Interviewer: The target is a YkgJ family cysteine cluster protein from Aminithiophilus ramosus: MDGPKSDKPWWWTGLKFECLGCGRCCRGEPGAIWFTEEEERMLAARIASNLEEFRRRYVTGRYGRPSIVEKANGECRLLDGATGRCTVYGLRPLQCRLFPFWPSLLASPRAWMEESRRCPGMNQGKEHSGEEIAALL

The starting design is an 84-residue minibinder: SPKEEKRIAFLEAVQMGFNFYGWVREQFAEIDRANPGLSASEAAQAVLERLEEEFGLKGVITDEDKRDLRRKIRYYIREARAEQ

In silico complex, binder last:
Amino acid sequence: MDGPKSDKPWWWTGLKFECLGCGRCCRGEPGAIWFTEEEERMLAARIASNLEEFRRRYVTGRYGRPSIVEKANGECRLLDGATGRCTVYGLRPLQCRLFPFWPSLLASPRAWMEESRRCPGMNQGKEHSGEEIAALL
Amino acid sequence: SPKEEKRIAFLEAVQMGFNFYGWVREQFAEIDRANPGLSASEAAQAVLERLEEEFGLKGVITDEDKRDLRRKIRYYIREARAEQ
Repeated sequence: MDGPKSDKPWWWTGLKFECLGCGRCCRGEPGAIWFTEEEERMLAARIASNLEEFRRRYVTGRYGRPSIVEKANGECRLLDGATGRCTVYGLRPLQCRLFPFWPSLLASPRAWMEESRRCPGMNQGKEHSGEEIAALL
Repeated sequence: SPKEEKRIAFLEAVQMGFNFYGWVREQFAEIDRANPGLSASEAAQAVLERLEEEFGLKGVITDEDKRDLRRKIRYYIREARAEQ
């Protein structure tokens, strides 16, 4: 089989993904949701009275950098737990908008498969071509 | 500084750059096999020590970084145990 020796990544034929609104990526997994200054400004304008209030109510330090805080139950502060939907879906920080097309998950079929056991939207729904995925990276 | 650059690069890699989830699961499987009675917190600390050794992070990551990493590692361990 001479296809695996091409200079194209293993995902070049495309991958399926469609967000099912389960909230799994916003629930329980500790981490950091970092954001740019522009993203912070847009979020603050949408959900707070001013930047100071936004920082006080929604931001904590993770790895020495500002990150969206979690609720007491471990869910992202911006998740609507009742619906499973992000309250700022159209303004999500870039890392959330790129999921699951992260370098770590695209590094191998195994990495993708392992995450697909946790995210029910992977391997179904819309086909994302290799060109589309490459443009995200 | 080179140390701070290494710290930043590593922490960004944990978030998006390499399969940290898979790596943690592999370490936990080995640790759990050898020491099946460890709490999730104890196992997470053991995984963190392996992380520091493998990636040369002593003196590079802060105590705050370690607390955040242990929290993430512990979550993955609890998830792995729940799947059994």

What does the site look like?

Designer: It includes the target's loop from R27 to A32, the aromatics W34, Y63 and W102, and a helical stretch bearing E114 and R118. All structures and binding changes here are computed, not measured.

Interviewer: The first trial is Q15->H, in the binder's first helix. The glutamine hydrogen-bonds to the target's A32 backbone and rests against A32 and W34. Would the variant beat the starting design?

Designer: Probably not; they're predicted to be even. Histidine loses the hydrogen bond but touches the target's G31, A32, W34 and Y63, which may compensate.

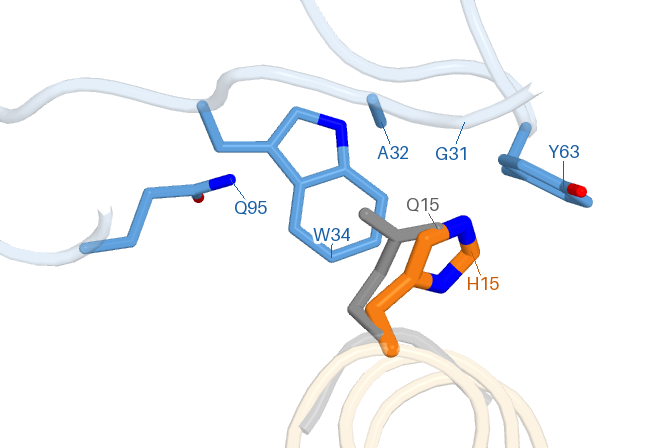
Q15->H near target A32, W34 and Y63, with the old side chain gray, the new one orange and target residues blue. Dashes in these pictures mark polar contacts in a single prediction; a bond that most other predictions lack is treated as absent in the text.

Interviewer: Y75->T changes a fourth-helix tyrosine lying across the target's G28, E29 and P30. Does modelled binding drop?

Designer: Yes, it's predicted to drop, and the complex has no reliable placement. Threonine is probably too short to cover that loop as a ring does.

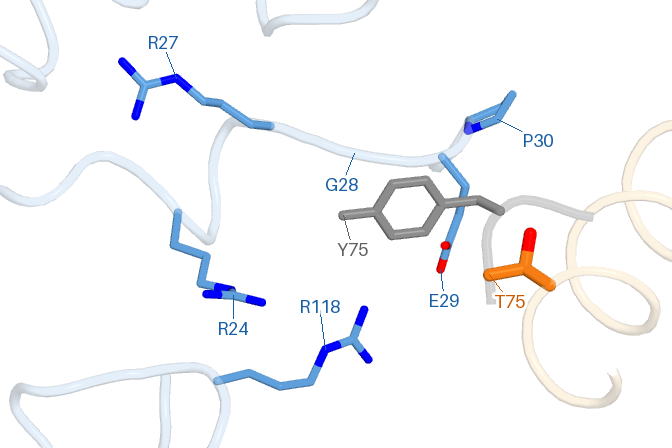
Y75->T by target G28, E29 and P30.

Interviewer: In the same helix, R71 touches the target's P30 and pairs with its E70, though close to its positive R62. Going by predicted affinity, is R71->S worth synthesizing?

Designer: No, it's predicted to bind more weakly. The pose becomes uncertain. Losing the arginine's reach and salt bridge may outweigh any relief from repulsion.

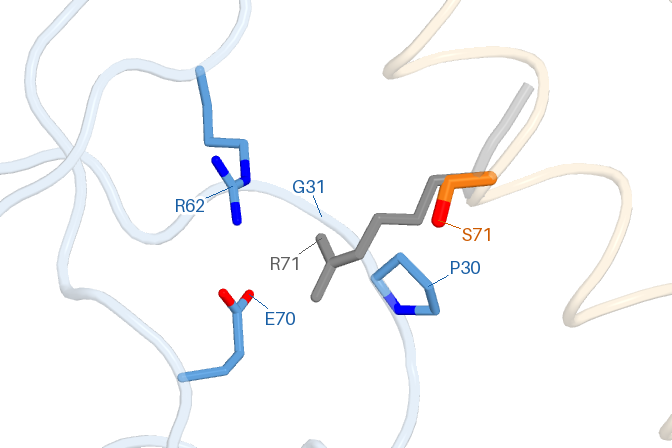
R71->S with target P30, R62 and E70.

Interviewer: The binder's loop residue N19 touches target A111 and hydrogen-bonds to E114. How would you classify N19->S?

Designer: Neutral, as modelled. Serine keeps the bond to E114, and the lost A111 contact seems to matter little.

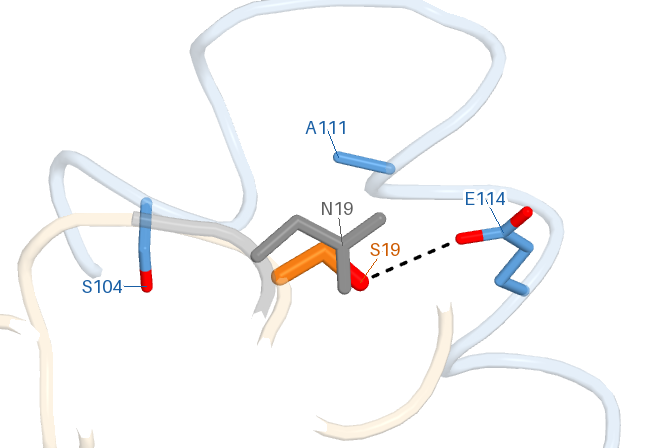
N19->S beside target A111 and E114.

Interviewer: Take Y75->K + E79->L. The tyrosine covers the target's loop, and the glutamate forms salt bridges with target R24 and R118. What's your best estimate?

Designer: Binding weakens, by this computed estimate, with no dependable pose. Losing the ring would fit the threonine result, but leucine also removes a charge, so I can't divide the blame.

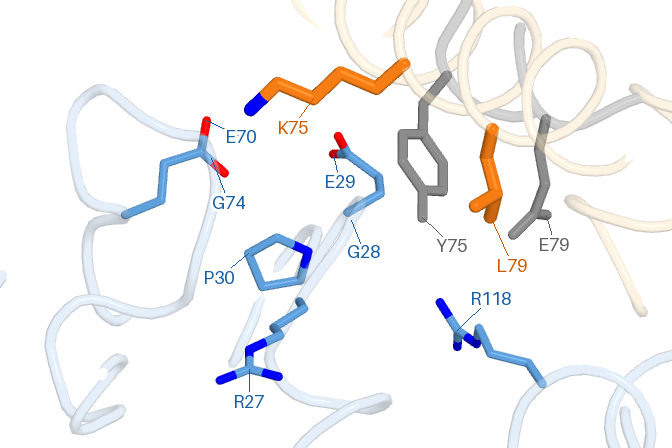
Y75->K + E79->L near target E29, P30 and R118.

Interviewer: E64, in the binder's fourth helix, only grazes the target from G61 to G64. What happens with E64->D?

Designer: Binding is expected to stay put. The shorter aspartate makes no lasting contact, but there was little to lose.

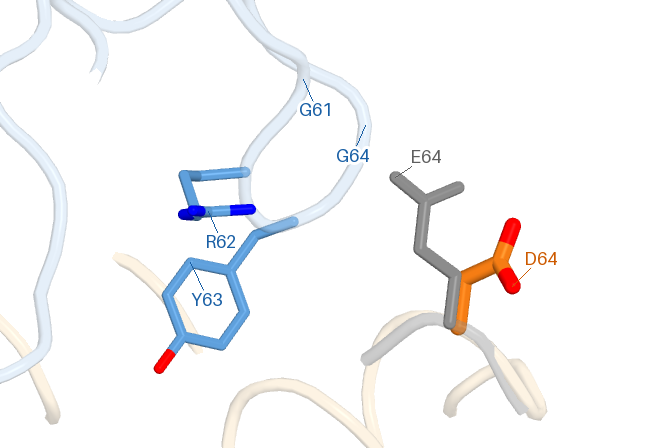
E64->D near target R62 and Y63.

Interviewer: E79->Q on its own neutralizes the partner of target R24 and R118. Would it beat the starting design?

Designer: Probably not; the prediction has them level. Glutamine just brushes R118, so those salt bridges look dispensable, perhaps because water competes for them.

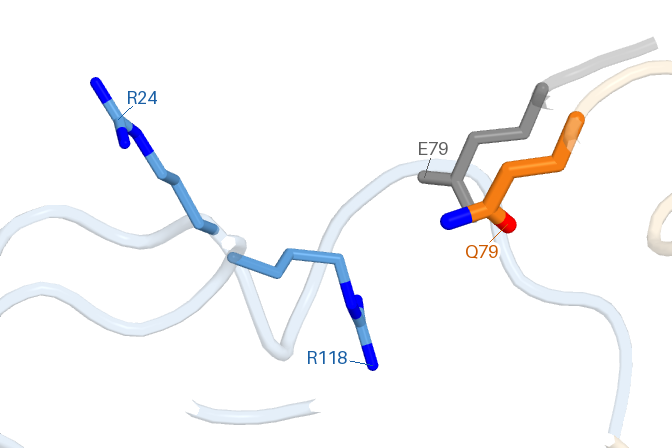
E79->Q with target R24 and R118.

Interviewer: Now R7->E + L69->A. In the first helix, R7 hydrogen-bonds to the backbone of target Y63; in the fourth, L69 leans on that tyrosine. Does computed binding drop?

Designer: Yes, in the prediction, and the binder's placement is doubtful. Glutamate can't donate that hydrogen bond and alanine offers less surface. Either could be responsible.

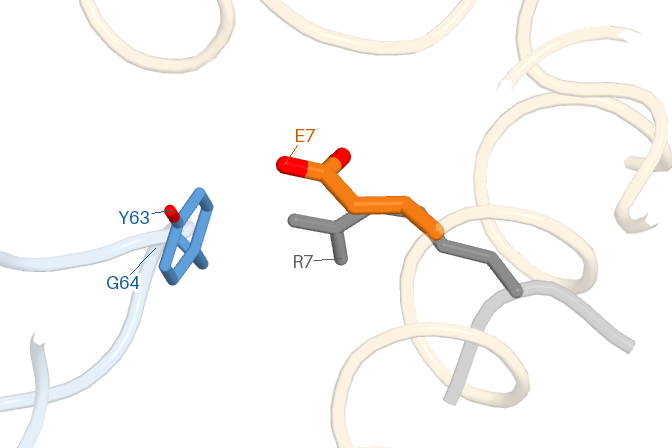
R7->E near target Y63 and G64.

Interviewer: Next is Y21->R + E54->R. Y21, in the second helix, sits against target E114 and R118, while E54, in the third, has no regular target contact. Worth synthesizing?

Designer: Yes, likely worth it: the predicted gain is large, and this becomes the current lead. The contacts don't explain it. R21 lies near the target's like-charged R118, and R54 still makes no lasting contact. This trial alone can't separate them.

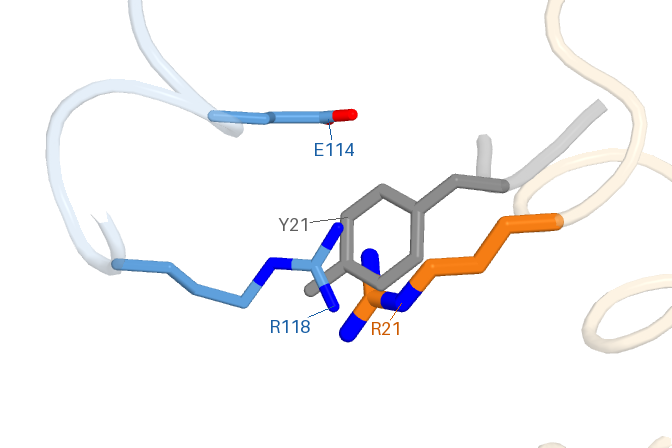
Y21->R by target E114 and R118.

Interviewer: The binder's loop residue M16 nestles against target Q95 and W102, and its backbone hydrogen-bonds with S104. How would you classify M16->N against the current lead?

Designer: Predicted to be neutral. Asparagine loses Q95 but keeps W102 and the S104 bonds, which need no particular side chain.

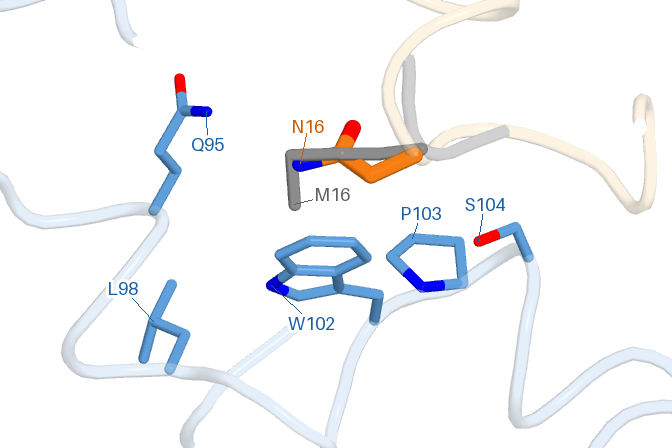
M16->N among target Q95, W102 and S104.

Interviewer: L11, in the first helix, touches target Y63. Is L11->F expected to strengthen, weaken or preserve binding?

Designer: It strengthens it, by this computed estimate, so F11 joins the current lead. The ring reaches both W34 and Y63, plausibly filling the space by those target aromatics better. Elsewhere, binder R21 settles against target R118, D65 against Y63, and E26 pairs with R110. Binder R7 and D68 lose their hydrogen bonds to Y63, and R71 its salt bridge to E70.

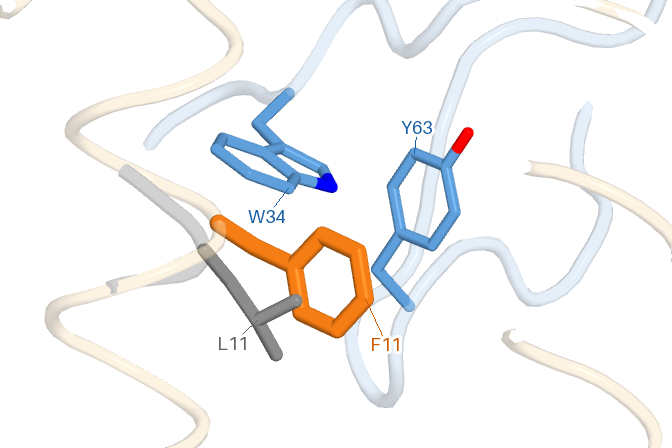
L11->F with target W34 and Y63.

Interviewer: Binder R7 now only skims target Y63 and G64. What happens with R7->K?

Designer: Predicted binding stays put. Lysine keeps the charge and rests on Y63, while the bridge from binder E26 to target R110 disappears at no apparent net cost.

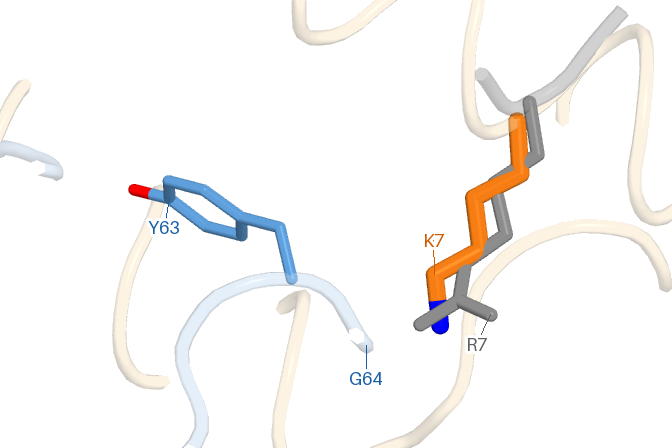
R7->K near target Y63 and G64.

Interviewer: M16->Q again replaces the methionine against target Q95 and W102. Would it beat the current lead?

Designer: Probably not; as modelled, they'd be even. Like asparagine, glutamine retains W102 and the backbone bonds to S104, suggesting that the main chain matters more here.

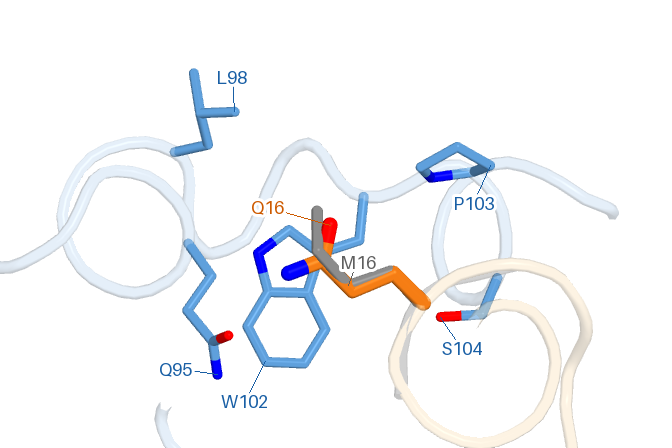
M16->Q among target Q95, W102 and S104.

Interviewer: Consider F11->A + F18->Q. F11 contacts target W34 and Y63, and the loop residue F18 hardly reaches target S104. Is binding expected to drop?

Designer: Yes, the predicted drop is large. Alanine still touches both aromatics, with far less surface, and Q18 grazes the target around S104 and E114. Binder N19, R21 and E26 lose contacts, though R71 regains target E70. Shrinking F11 is a plausible cause, but F18 might support the binder's own loop.

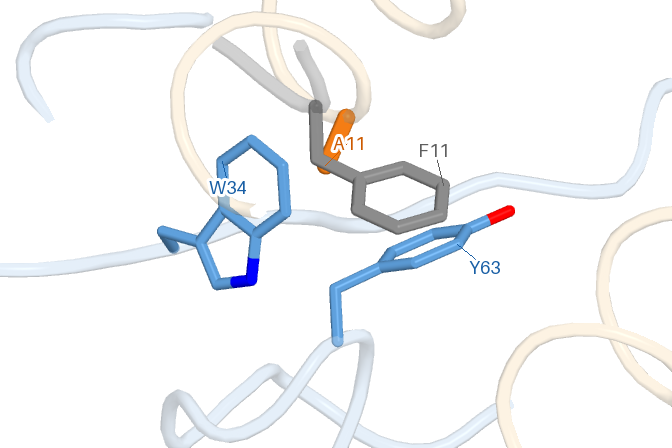
F11->A with target W34 and Y63.

Interviewer: Binder R21 lies against target R118 despite their matching charges. Is R21->Q worth synthesizing?

Designer: No, its predicted binding is weaker. That's despite a hydrogen bond from glutamine to R118 and a new salt bridge from binder E83 to target R117. Arginine may suit the nearby acidic E114 and E115 of the target, though it shows no salt bridge to either.

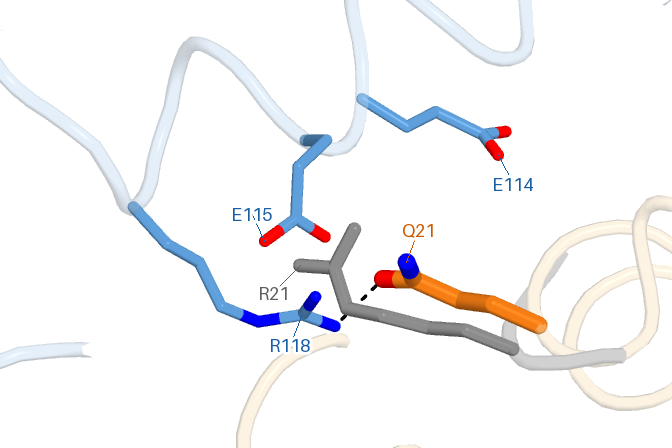
R21->Q near target E114, E115 and R118.

Interviewer: E26, in the second helix, pairs with target R110. How would you classify E26->I?

Designer: Neutral, by prediction. Isoleucine has no lasting target contact, so this salt bridge also seems expendable.

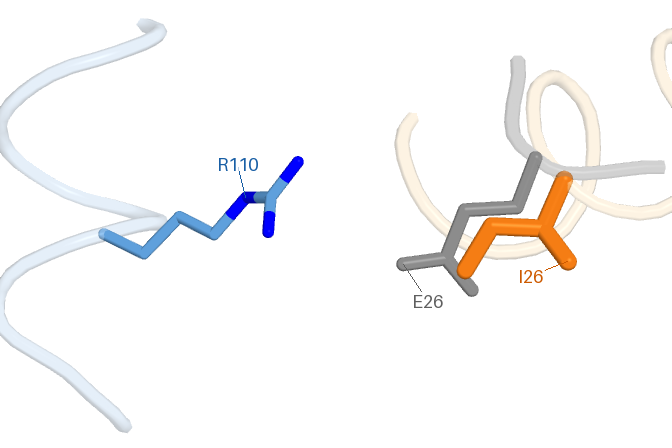
E26->I near target R110.

Interviewer: R21->Y puts the original tyrosine in place of the arginine against target R118. Your best estimate?

Designer: Modelled binding weakens sharply, although tyrosine again touches E114 and R118. Binder R54 is still present, so R21 probably supplied much of the earlier gain. A long, positive side chain seems preferred over both neutral ones, for reasons the contacts leave unclear.

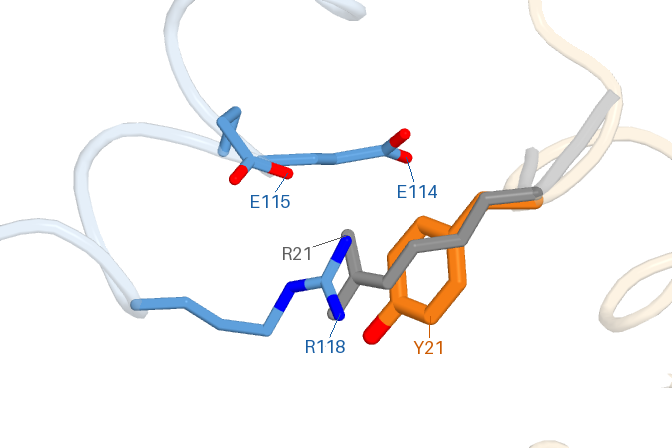
R21->Y near target E114, E115 and R118.

Interviewer: Then R7->Q + Y76->E. R7 skims target Y63 and G64, while Y76, in the fourth helix, rests on target E29 and hydrogen-bonds to it. What happens?

Designer: Binding is predicted to fall a long way, and no convincing pose emerges. Glutamate would put a negative charge beside E29, which makes it my suspect, but neither mutation is tested alone.

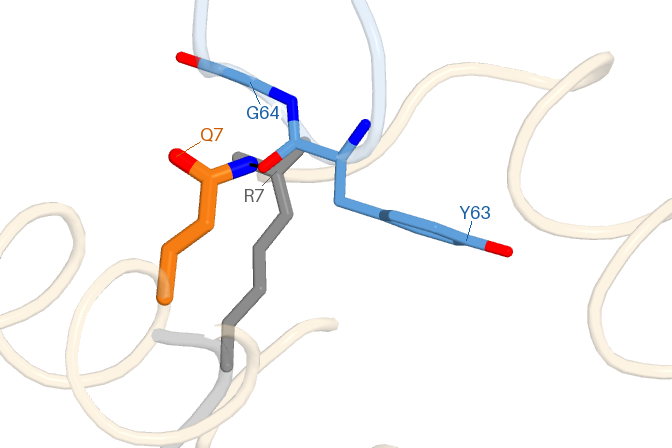
R7->Q near target Y63 and G64.

Interviewer: I8, in the first helix, makes no consistent contact with the target. Would I8->R beat the current lead?

Designer: Most likely, yes, going by the prediction, and it is carried forward. The arginine only brushes target R65, another positive residue, so the contacts offer no clear explanation.

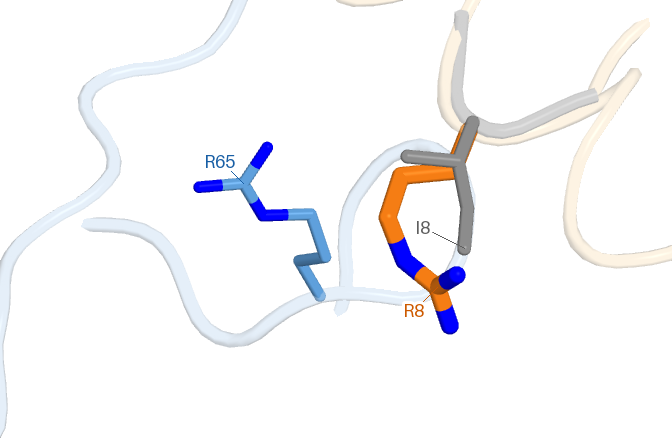
I8->R near target R65.

Interviewer: Which design is best overall?

Designer: The one carrying I8->R + L11->F + Y21->R + E54->R. It has a confidently modelled interface and is predicted to bind far better than the start: SPKEEKRRAFFEAVQMGFNFRGWVREQFAEIDRANPGLSASEAAQAVLERLEERFGLKGVITDEDKRDLRRKIRYYIREARAEQ

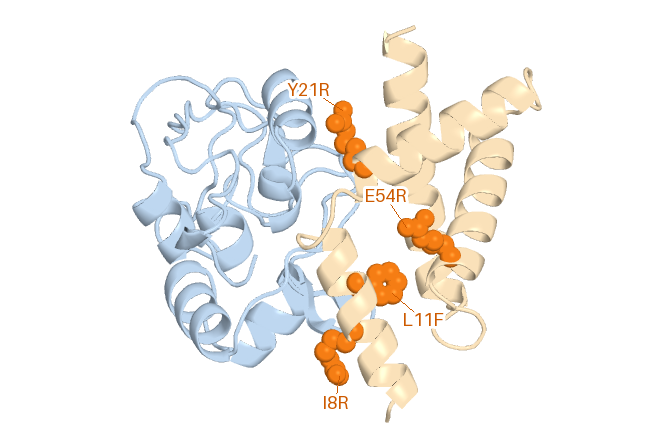
The final complex, with the target pale blue, the binder pale orange and side chains that differ from the start as orange spheres.

Interviewer: So what does this target want from a binder?

Designer: The predictions favor phenylalanine at binder position 11, against target W34 and Y63, and arginine at 21, beside target R118. They also favor arginine at 8, while R54 has no demonstrated role of its own.

Along the target's G28 to P30 loop, they favor keeping the binder's long R71 and aromatic Y75, and probably Y76. Binder K72 pairs with target E29 there, and E12 and D68 pair with target R65 and R62, though none of these is tested. At binder position 16, the backbone bonds to target S104 persist with every side chain tried.

Binder positions 15, 19, 26, 64 and 79 tolerate the single substitutions tried, even where a salt bridge goes. The predictions argue against small side chains at 71 and 75, and against glutamine or tyrosine at 21. Less certainly, since the evidence comes from paired mutations, they discourage shrinking 11 or 69 and placing an acid at 7 or 76.